Scientist: A phenylalanine on the surface of hydantoin racemase sits among several side chains of this minibinder.

The target sequence is MLGIIRVLTTKDNQVLQEHGRRLTELYGIDSKSSCIASQPNGIYDDESEKAAIPKIVALAQEMAEDEEIEAITISCAADPGLKEARQAVDIPVFGAGICGAHAASMVGSKVAVVGITEQPPSAMKKQLGETFYNYAFSPRLRKTTDLFQQYAKPELLRVINKAIEAGADVILFACTGFSTIRLKAYLQKHLEVPVIDLVEAQGIAYQLFRKEQPE

The starting binder is SSNYSDEEIEEIMNRYLEMKADEYRADGVKVKDPEAFFKENYGLPPEDLRESIENAIEEVDEESGGELSPEEKEERILELLEERMAQRLQ

Here is the predicted structure of the unmutated complex.
């Protein structure tokens, strides 16, 4: 099964299982989700990311002791601690950003990254390399909770259309919260280009190398 | 530690669902079935929302030591539900 590292601290099982529940619904993937300690607000700047890395590595090492866990994903678009976790454990480790970037590069050459921050995640931009084309965000979506507002999906569609008009041929989400609000399903009603969701990309990456269970 | 009945939990859930539906109604969206609307737009079925409410009740009881009035307690529970919704976007 897939180990999922959540990069916030929560006591709420529904929050903890948000990404794993989606992967079960879509792909029938069995997963085990765990969260880092002492970071209830998660990762929102360079300092909070730096503080999370040793916690992510420790959690990856703990997960790797479970023989049922075949791989670990760090379910955050920034791939925090990915390099460090890979050095610390012997099973495959990936993250939402690297999975999304490679999935997008497989289906297009001019990838528009879509997010809620003024700048794209630097790790994701690095993973895309030459396929990074442009970045779309809206100043009306300034915090993550704005994603639940009725205007959020239409506003994201507006900035995405501008990125497509500028030449983008694939849309890559830079936030796992876009999966939570079902943004891909909404956008597919309006767009002709592929849309890459980060939670889905992690599931696909796991499906590519997982061992099949004998009957 | 919590003595909330199933009926009291259901009442909190319905109040939260109506609050979220009213945000959409203020923008002219018709919401006839807040529970179905919430499941579709927030990806959270009613049984999972009820579990989140139960968790919020326990947390408020631990946090306050039982010192809140019923109105203050419910207000705090609704605030925690909004915080949990924000955490889902992580």
């Amino acid at each position: 099964m897939l180990g999922i590292i959540r990069v916030l601290t929560t006591k709420d099982n529904q929050v903890l299982q948000e990404h794993g529940r989606r992967l079960t619904e879509l792909y029938g993937i069995d997963s085990k989700s765990s969260c880092i300690a002492s970071q209830p607000n998660g990762i929102y700047d360079d300092e909070s990311e730096k503080a999370a890395i040793p916690k992510i590595v420790a959690l990856a090492q703990e997960m790797a002791e479970d023989e049922e866990i075949e791989a670990i994903t760090i379910s955050c678009a920034a791939d925090p601690g990915l390099k460090e976790a890979r050095q610390a454990v012997d099973i495959p480790v990936f993250g939402a950003g690297i999975c999304g970037a490679h999935a997008a590069s497989m289906v297009g050459s001019k990838v528009a990254v879509v997010g809620i921050t003024e700048q794209p995640p630097s790790a994701m931009k690095k993973q895309l390399g030459e396929t990074f084309y442009n970045y779309a965000f809206s100043p009306r979506l300034r915090k993550t909770t704005d994603l639940f507002q009725q205007y959020a999906k239409p506003e994201l569609l507006r900035v995405i259309n501008k990125a497509i008009e500028a030449g983008a041929d694939v849309i890559l989400f830079a936030c796992t919260g876009f999966s939570t609000i079902r943004l891909k399903a909404y956008l597919q009603k309006h767009l002709e280009v592929p849309v890459i969701d980060l939670v889905e990309a992690q599931g696909i990456a796991y499906q590519l190398f997982r061992k099949e269970q004998p009957e | 530690s919590s003595n909330y009945s199933d009926e009291e939990i259901e009442e909190i859930m319905n109040r939260y669902l109506e609050m979220k539906a009213d945000e959409y109604r203020a923008d002219g969206v018709k919401v006839k079935d807040p529970e179905a609307f919430f499941k579709e737009n927030y990806g959270l079925p009613p049984e999972d929302l009820r579990e989140s409410i139960e968790n919020a009740i326990e947390e408020v009881d631990e946090e306050s030591g039982g010192e809140l009035s019923p109105e203050e307690k419910e207000e705090r529970i609704l605030e925690l539900l909004e915080e949990r919704m924000a955490q889902r976007l992580q």

Colleague: That is target F148, contacted by binder Y24, Y42, M85 and L89. All structures and binding verdicts here are computed rather than measured.

Scientist: Binder R88, in helix 4, forms a salt bridge with target E18 and rests against V15 and T180, near the like-charged R21. Is R88Y predicted to help, hinder or neither?

Colleague: To hinder. No reliable pose emerges. Tyrosine cannot pair with E18 as a cation does, which may explain it.

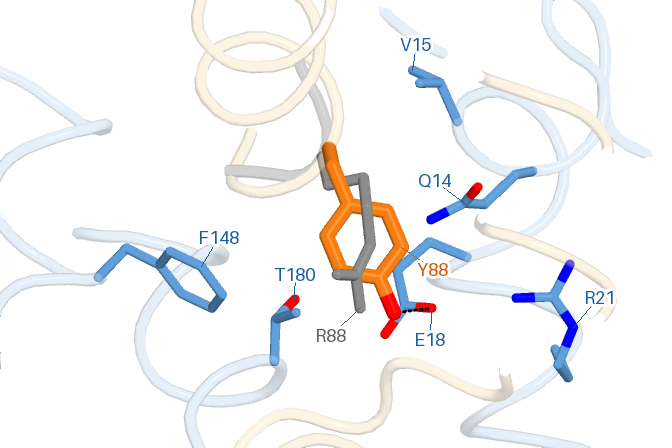
R88Y near target E18, R21 and T180, with the old side chain gray, the new one orange and target residues blue. Dashes in these pictures mark polar contacts in a single prediction; the text counts only contacts that most of the models share.

Scientist: Binder Y24, in helix 1, hydrogen-bonds to the backbone of target F148 and lies against Q150. Does Y24L strengthen predicted binding?

Colleague: No, it weakens greatly, and the placement becomes uncertain. Leucine lacks both the ring's reach and its hydroxyl.

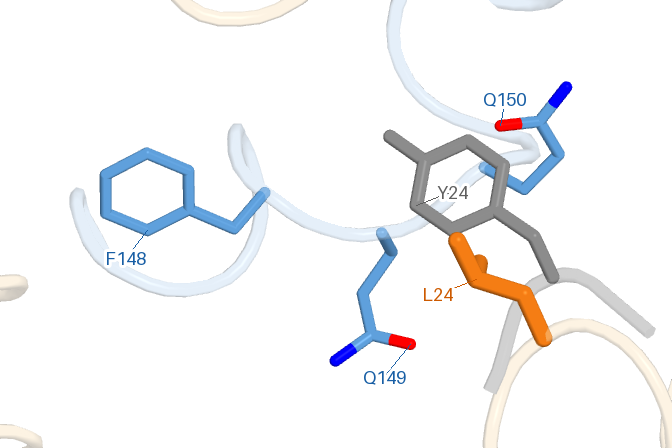
Y24L beside target F148 and Q150.

Scientist: R88K keeps a positive charge where arginine meets target E18. Would I regret ordering it?

Colleague: Probably; predicted binding gets much worse, with no dependable pose. Charge alone seems insufficient, so arginine's length and broad hydrogen-bonding tip may matter.

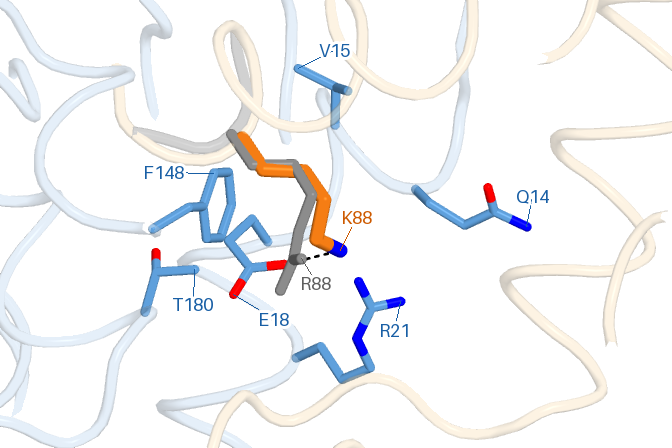
R88K near target E18, R21 and T180.

Scientist: Binder E23 has no lasting contact, while Y42, in helix 2, leans on target F148. What is your verdict on E23K+Y42N?

Colleague: A predicted hindrance, and the mutant docks without confidence. Losing a ring against F148 is a plausible cause, but the charge reversal cannot be excluded.

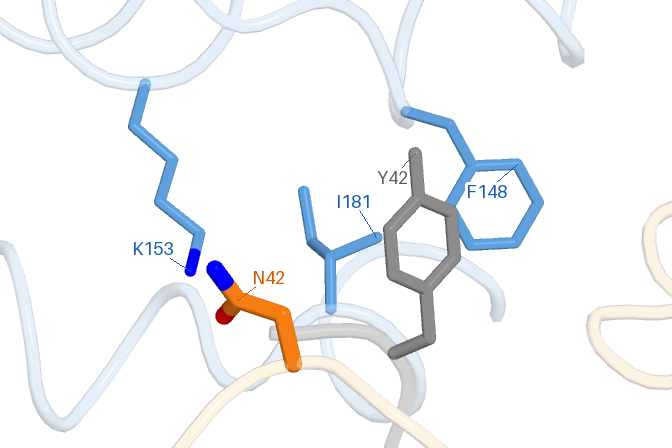
Y42N near target F148 and I181, with the mutant laid onto the earlier pose.

Scientist: Binder A86, in helix 4, only grazes target T144, T145 and F148. Does A86V bring stronger binding?

Colleague: Yes, according to the prediction, and it becomes the running best. Valine settles against T145, its extra methyl groups probably filling space that alanine leaves open.

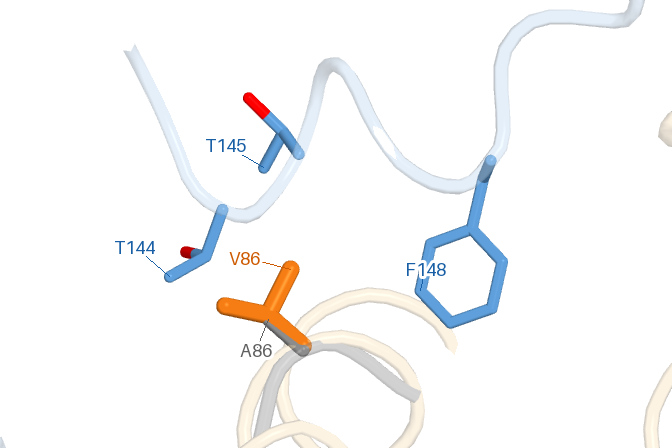
A86V beside target T144, T145 and F148.

Scientist: Binder R88 still engages target E18 and T180. Is R88W an order I'd regret?

Colleague: Probably; expected binding falls sharply and no pose is trustworthy. With tyrosine and lysine also losing, the site seems to need arginine's shape and charge together.

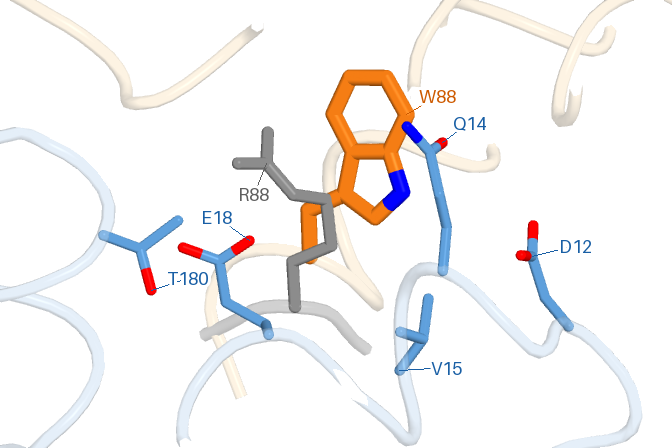
R88W near target V15, E18 and T180.

Scientist: Binder L44 sits in a loop without steady target contact. Does L44M help, hinder or neither?

Colleague: It helps in the prediction and is carried forward. Methionine just brushes target Q14. Elsewhere, binder Q87 gains a hydrogen bond to the target T9 backbone and R88 regains V15, while a few contacts go, including binder R84's salt bridge with D12. These shifts don't clearly explain the gain.

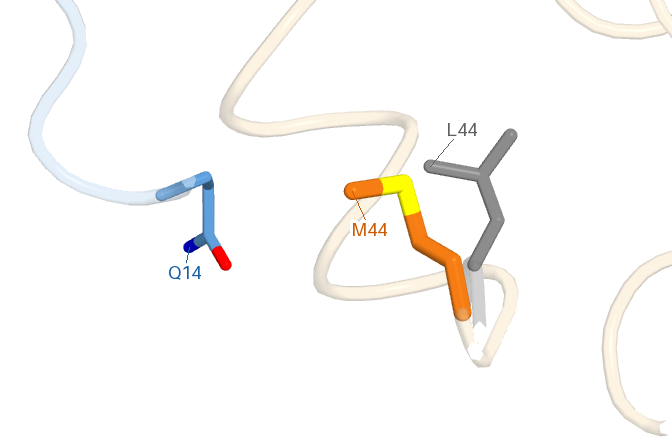
L44M beside target Q14.

Scientist: Binder Q87 touches target L8 and V15 and hydrogen-bonds to T10 and the T9 and P40 backbones. Binder L89 nestles among T144, L147, F148, G177 and T180. Does Q87W+L89G beat the running best?

Colleague: No, modelled binding is far weaker, with no convincing pose. Glycine would empty a largely nonpolar pocket, and tryptophan would crowd a polar network. Either could be responsible.

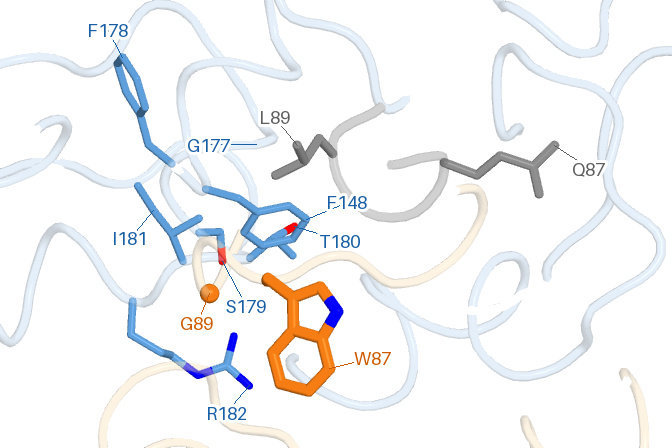
Q87W+L89G near target F148, G177 and T180, with the mutant laid onto the earlier pose.

Scientist: Binder V86 rests on target T145. Would I regret V86S?

Colleague: Probably; predicted binding gets worse. Serine only skims T145 and F148. Like alanine, it seems too small, and its hydroxyl finds no target partner.

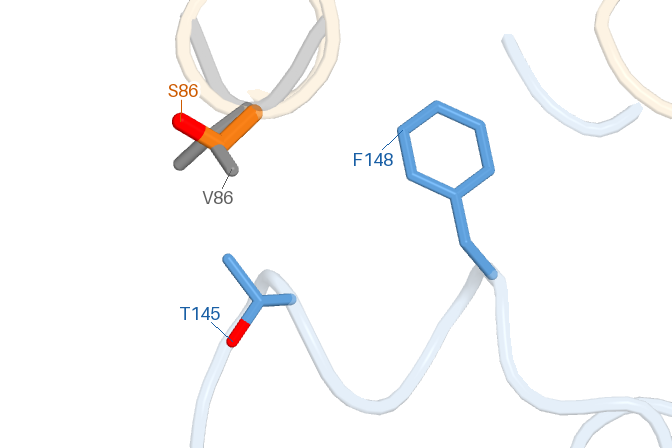
V86S beside target T145 and F148.

Scientist: In the running best, binder Y24 lies against target Q150. What is the verdict on Y24L in this setting?

Colleague: A large predicted hindrance again. Leucine still reaches Q150, though binder E51 loses its packing on Q14. The contacts explain little of so big a drop, but both mutants suggest leucine is a poor substitute for this ring.

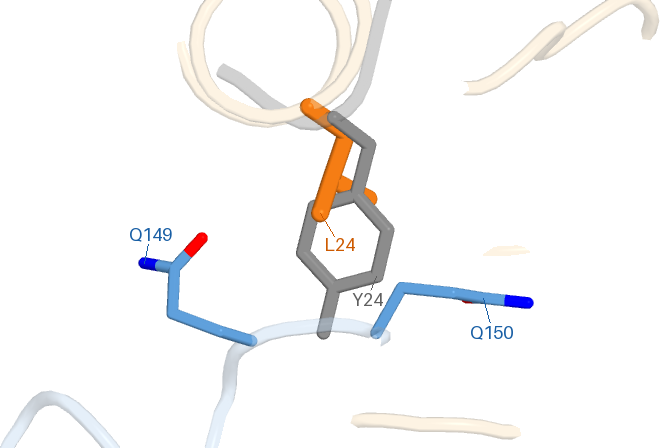
Y24L near target Q149 and Q150, with the old binder laid onto the new pose.

Scientist: Binder N41, in helix 2, hydrogen-bonds to target K153. Does N41I give stronger binding?

Colleague: Yes, much stronger in the model, making it the running best. Isoleucine gives up that bond and packs against F148 and Q150. Binder F37 also reaches Q150, and E51 replaces D48 as the salt-bridge partner of target R21. Covering the phenylalanine with a nonpolar side chain is probably worth more than an exposed hydrogen bond.

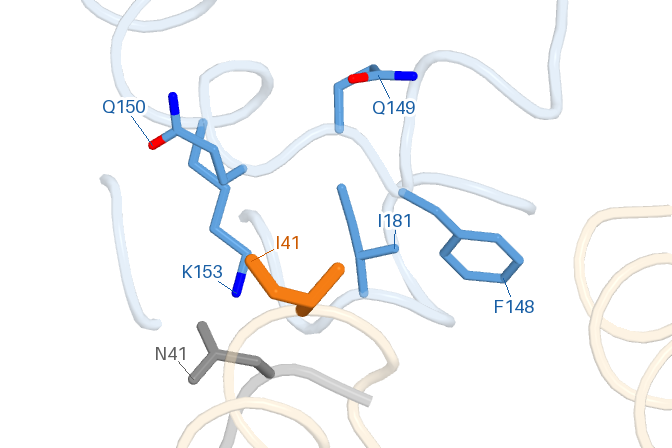
N41I near target F148, Q150 and K153.

Scientist: Binder Q87 now lies on target L8 and V15 and hydrogen-bonds to T10. Would I regret Q87R?

Colleague: Probably; expected binding declines. Arginine keeps the packing and bonds to the T9 and P40 backbones, but loses T10. That bond may be the more valuable one.

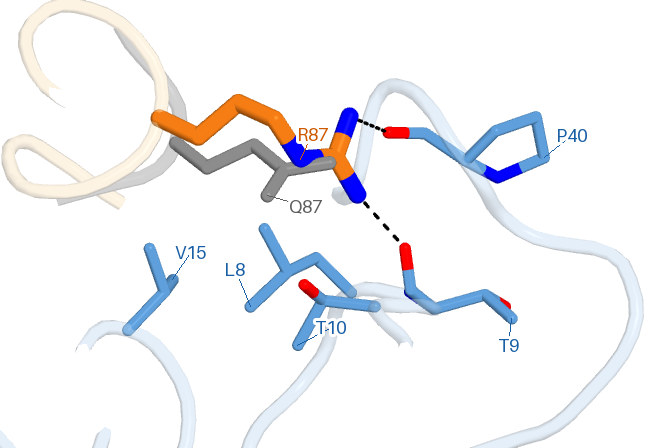
Q87R among target L8, T9, T10, V15 and P40.

Scientist: Binder Y42 contacts target F148, while R84, in helix 4, touches V15 and forms a salt bridge with D12. Is Y42H+R84Y a help, a hindrance or neither?

Colleague: A predicted help, and both changes stay. Histidine keeps a ring on F148, and tyrosine lies against D12 without a salt bridge. Binder M44 now packs on target Q14 and E51 bonds to N13, while D48 and S52 lose hydrogen bonds to Q14. Neither change can be credited alone, but that salt bridge appears dispensable.

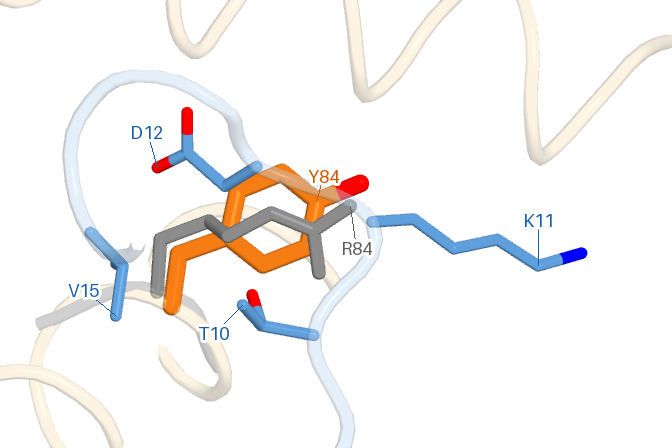
R84Y beside target D12 and V15.

Scientist: Binder V29, in a loop, touches target Q150. The terminal Q90 packs on target L8 and G42, bonds to the backbones of target N41 and I43, and uses its own backbone to bind R6 and T176. Does V29T+Q90E strengthen binding?

Colleague: No, predicted binding weakens greatly. Threonine adds a hydrogen bond to Q150, though binder Y24 loses its contact there. Glutamate keeps R6, T176 and L8 but lets go of target N41, G42 and I43. Unlike glutamine's amide, its carboxylate cannot donate hydrogen bonds, a likely cost, although V29T may contribute.

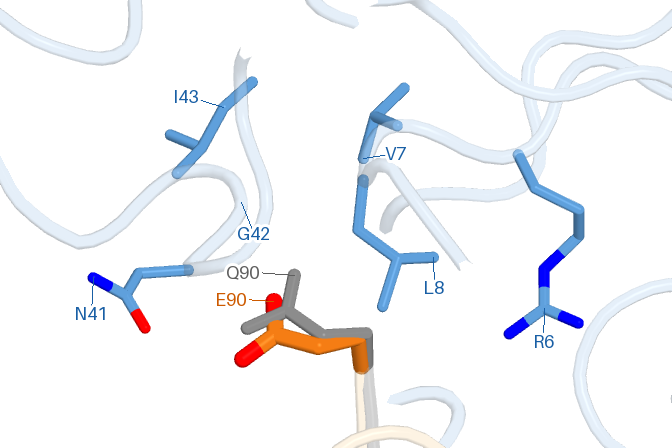
Q90E among target R6, L8, N41, G42 and I43.

Scientist: Binder Q87 still bonds to target T10, between L8 and V15. Would I regret Q87Y?

Colleague: Probably; modelled binding gets far worse. Tyrosine keeps L8 and V15 but, like arginine, loses T10. Binder M44 and E51 also lose their contacts with Q14 and N13, respectively. Glutamine's compact amide seems to fit where larger groups do not.

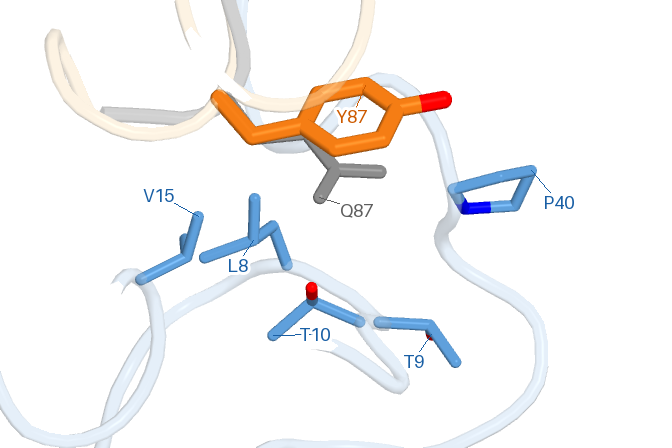
Q87Y near target L8, T10 and V15.

Scientist: Binder F37, in helix 2, grazes target Q150, and L89 sits among T144, L147, F148 and T180. What is your verdict on F37K+L89I?

Colleague: A predicted hindrance. Lysine bonds to Q150, and isoleucine keeps leucine's neighbours and adds G177. However, binder I41 loses Q150 and Q90 loses R6. The new contacts may come at the expense of the surrounding fit, but the two changes cannot be separated.

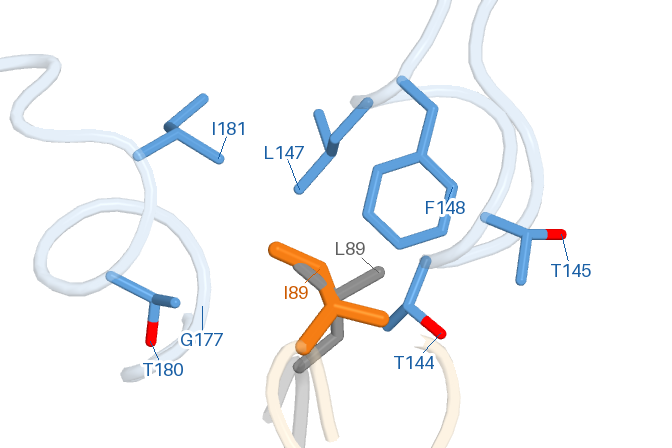
L89I among target T144, L147, F148, G177 and T180.

Scientist: Which design comes out best overall?

Colleague: The one carrying N41I+Y42H+L44M+R84Y+A86V. It has a confidently modelled interface and is predicted to bind far better than the start.

Its sequence is SSNYSDEEIEEIMNRYLEMKADEYRADGVKVKDPEAFFKEIHGMPPEDLRESIENAIEEVDEESGGELSPEEKEERILELLEEYMVQRLQ

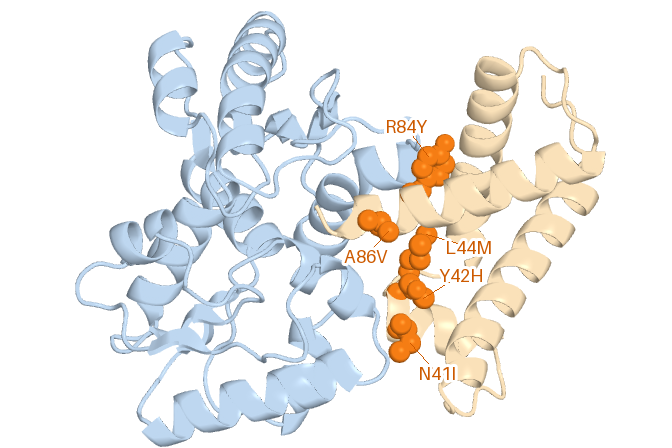
The final complex, with the target pale blue, the binder pale orange and side chains that differ from the start as orange spheres.

Scientist: So what does this target want from a binder?

Colleague: The predictions favor enclosing target F148 with nonpolar side chains and rings: binder Y24, I41, H42, M85 and L89, with V86 against neighbouring T145. They favor methionine at binder position 44, beside target Q14, and accept tyrosine at 84, over D12, at least alongside H42.

The binder's C-terminal end appears to need precise polar partners: glutamine at 87 for target T10, arginine at 88 for E18, and probably glutamine at 90 for the backbone of target N41 and I43.

The predictions argue against leucine at binder position 24, small side chains at 86, bulkier ones at 87, and lysine or aromatics at 88. Changes at 29, 37, 89 and 90 lose only in pairs, so those warnings are less certain.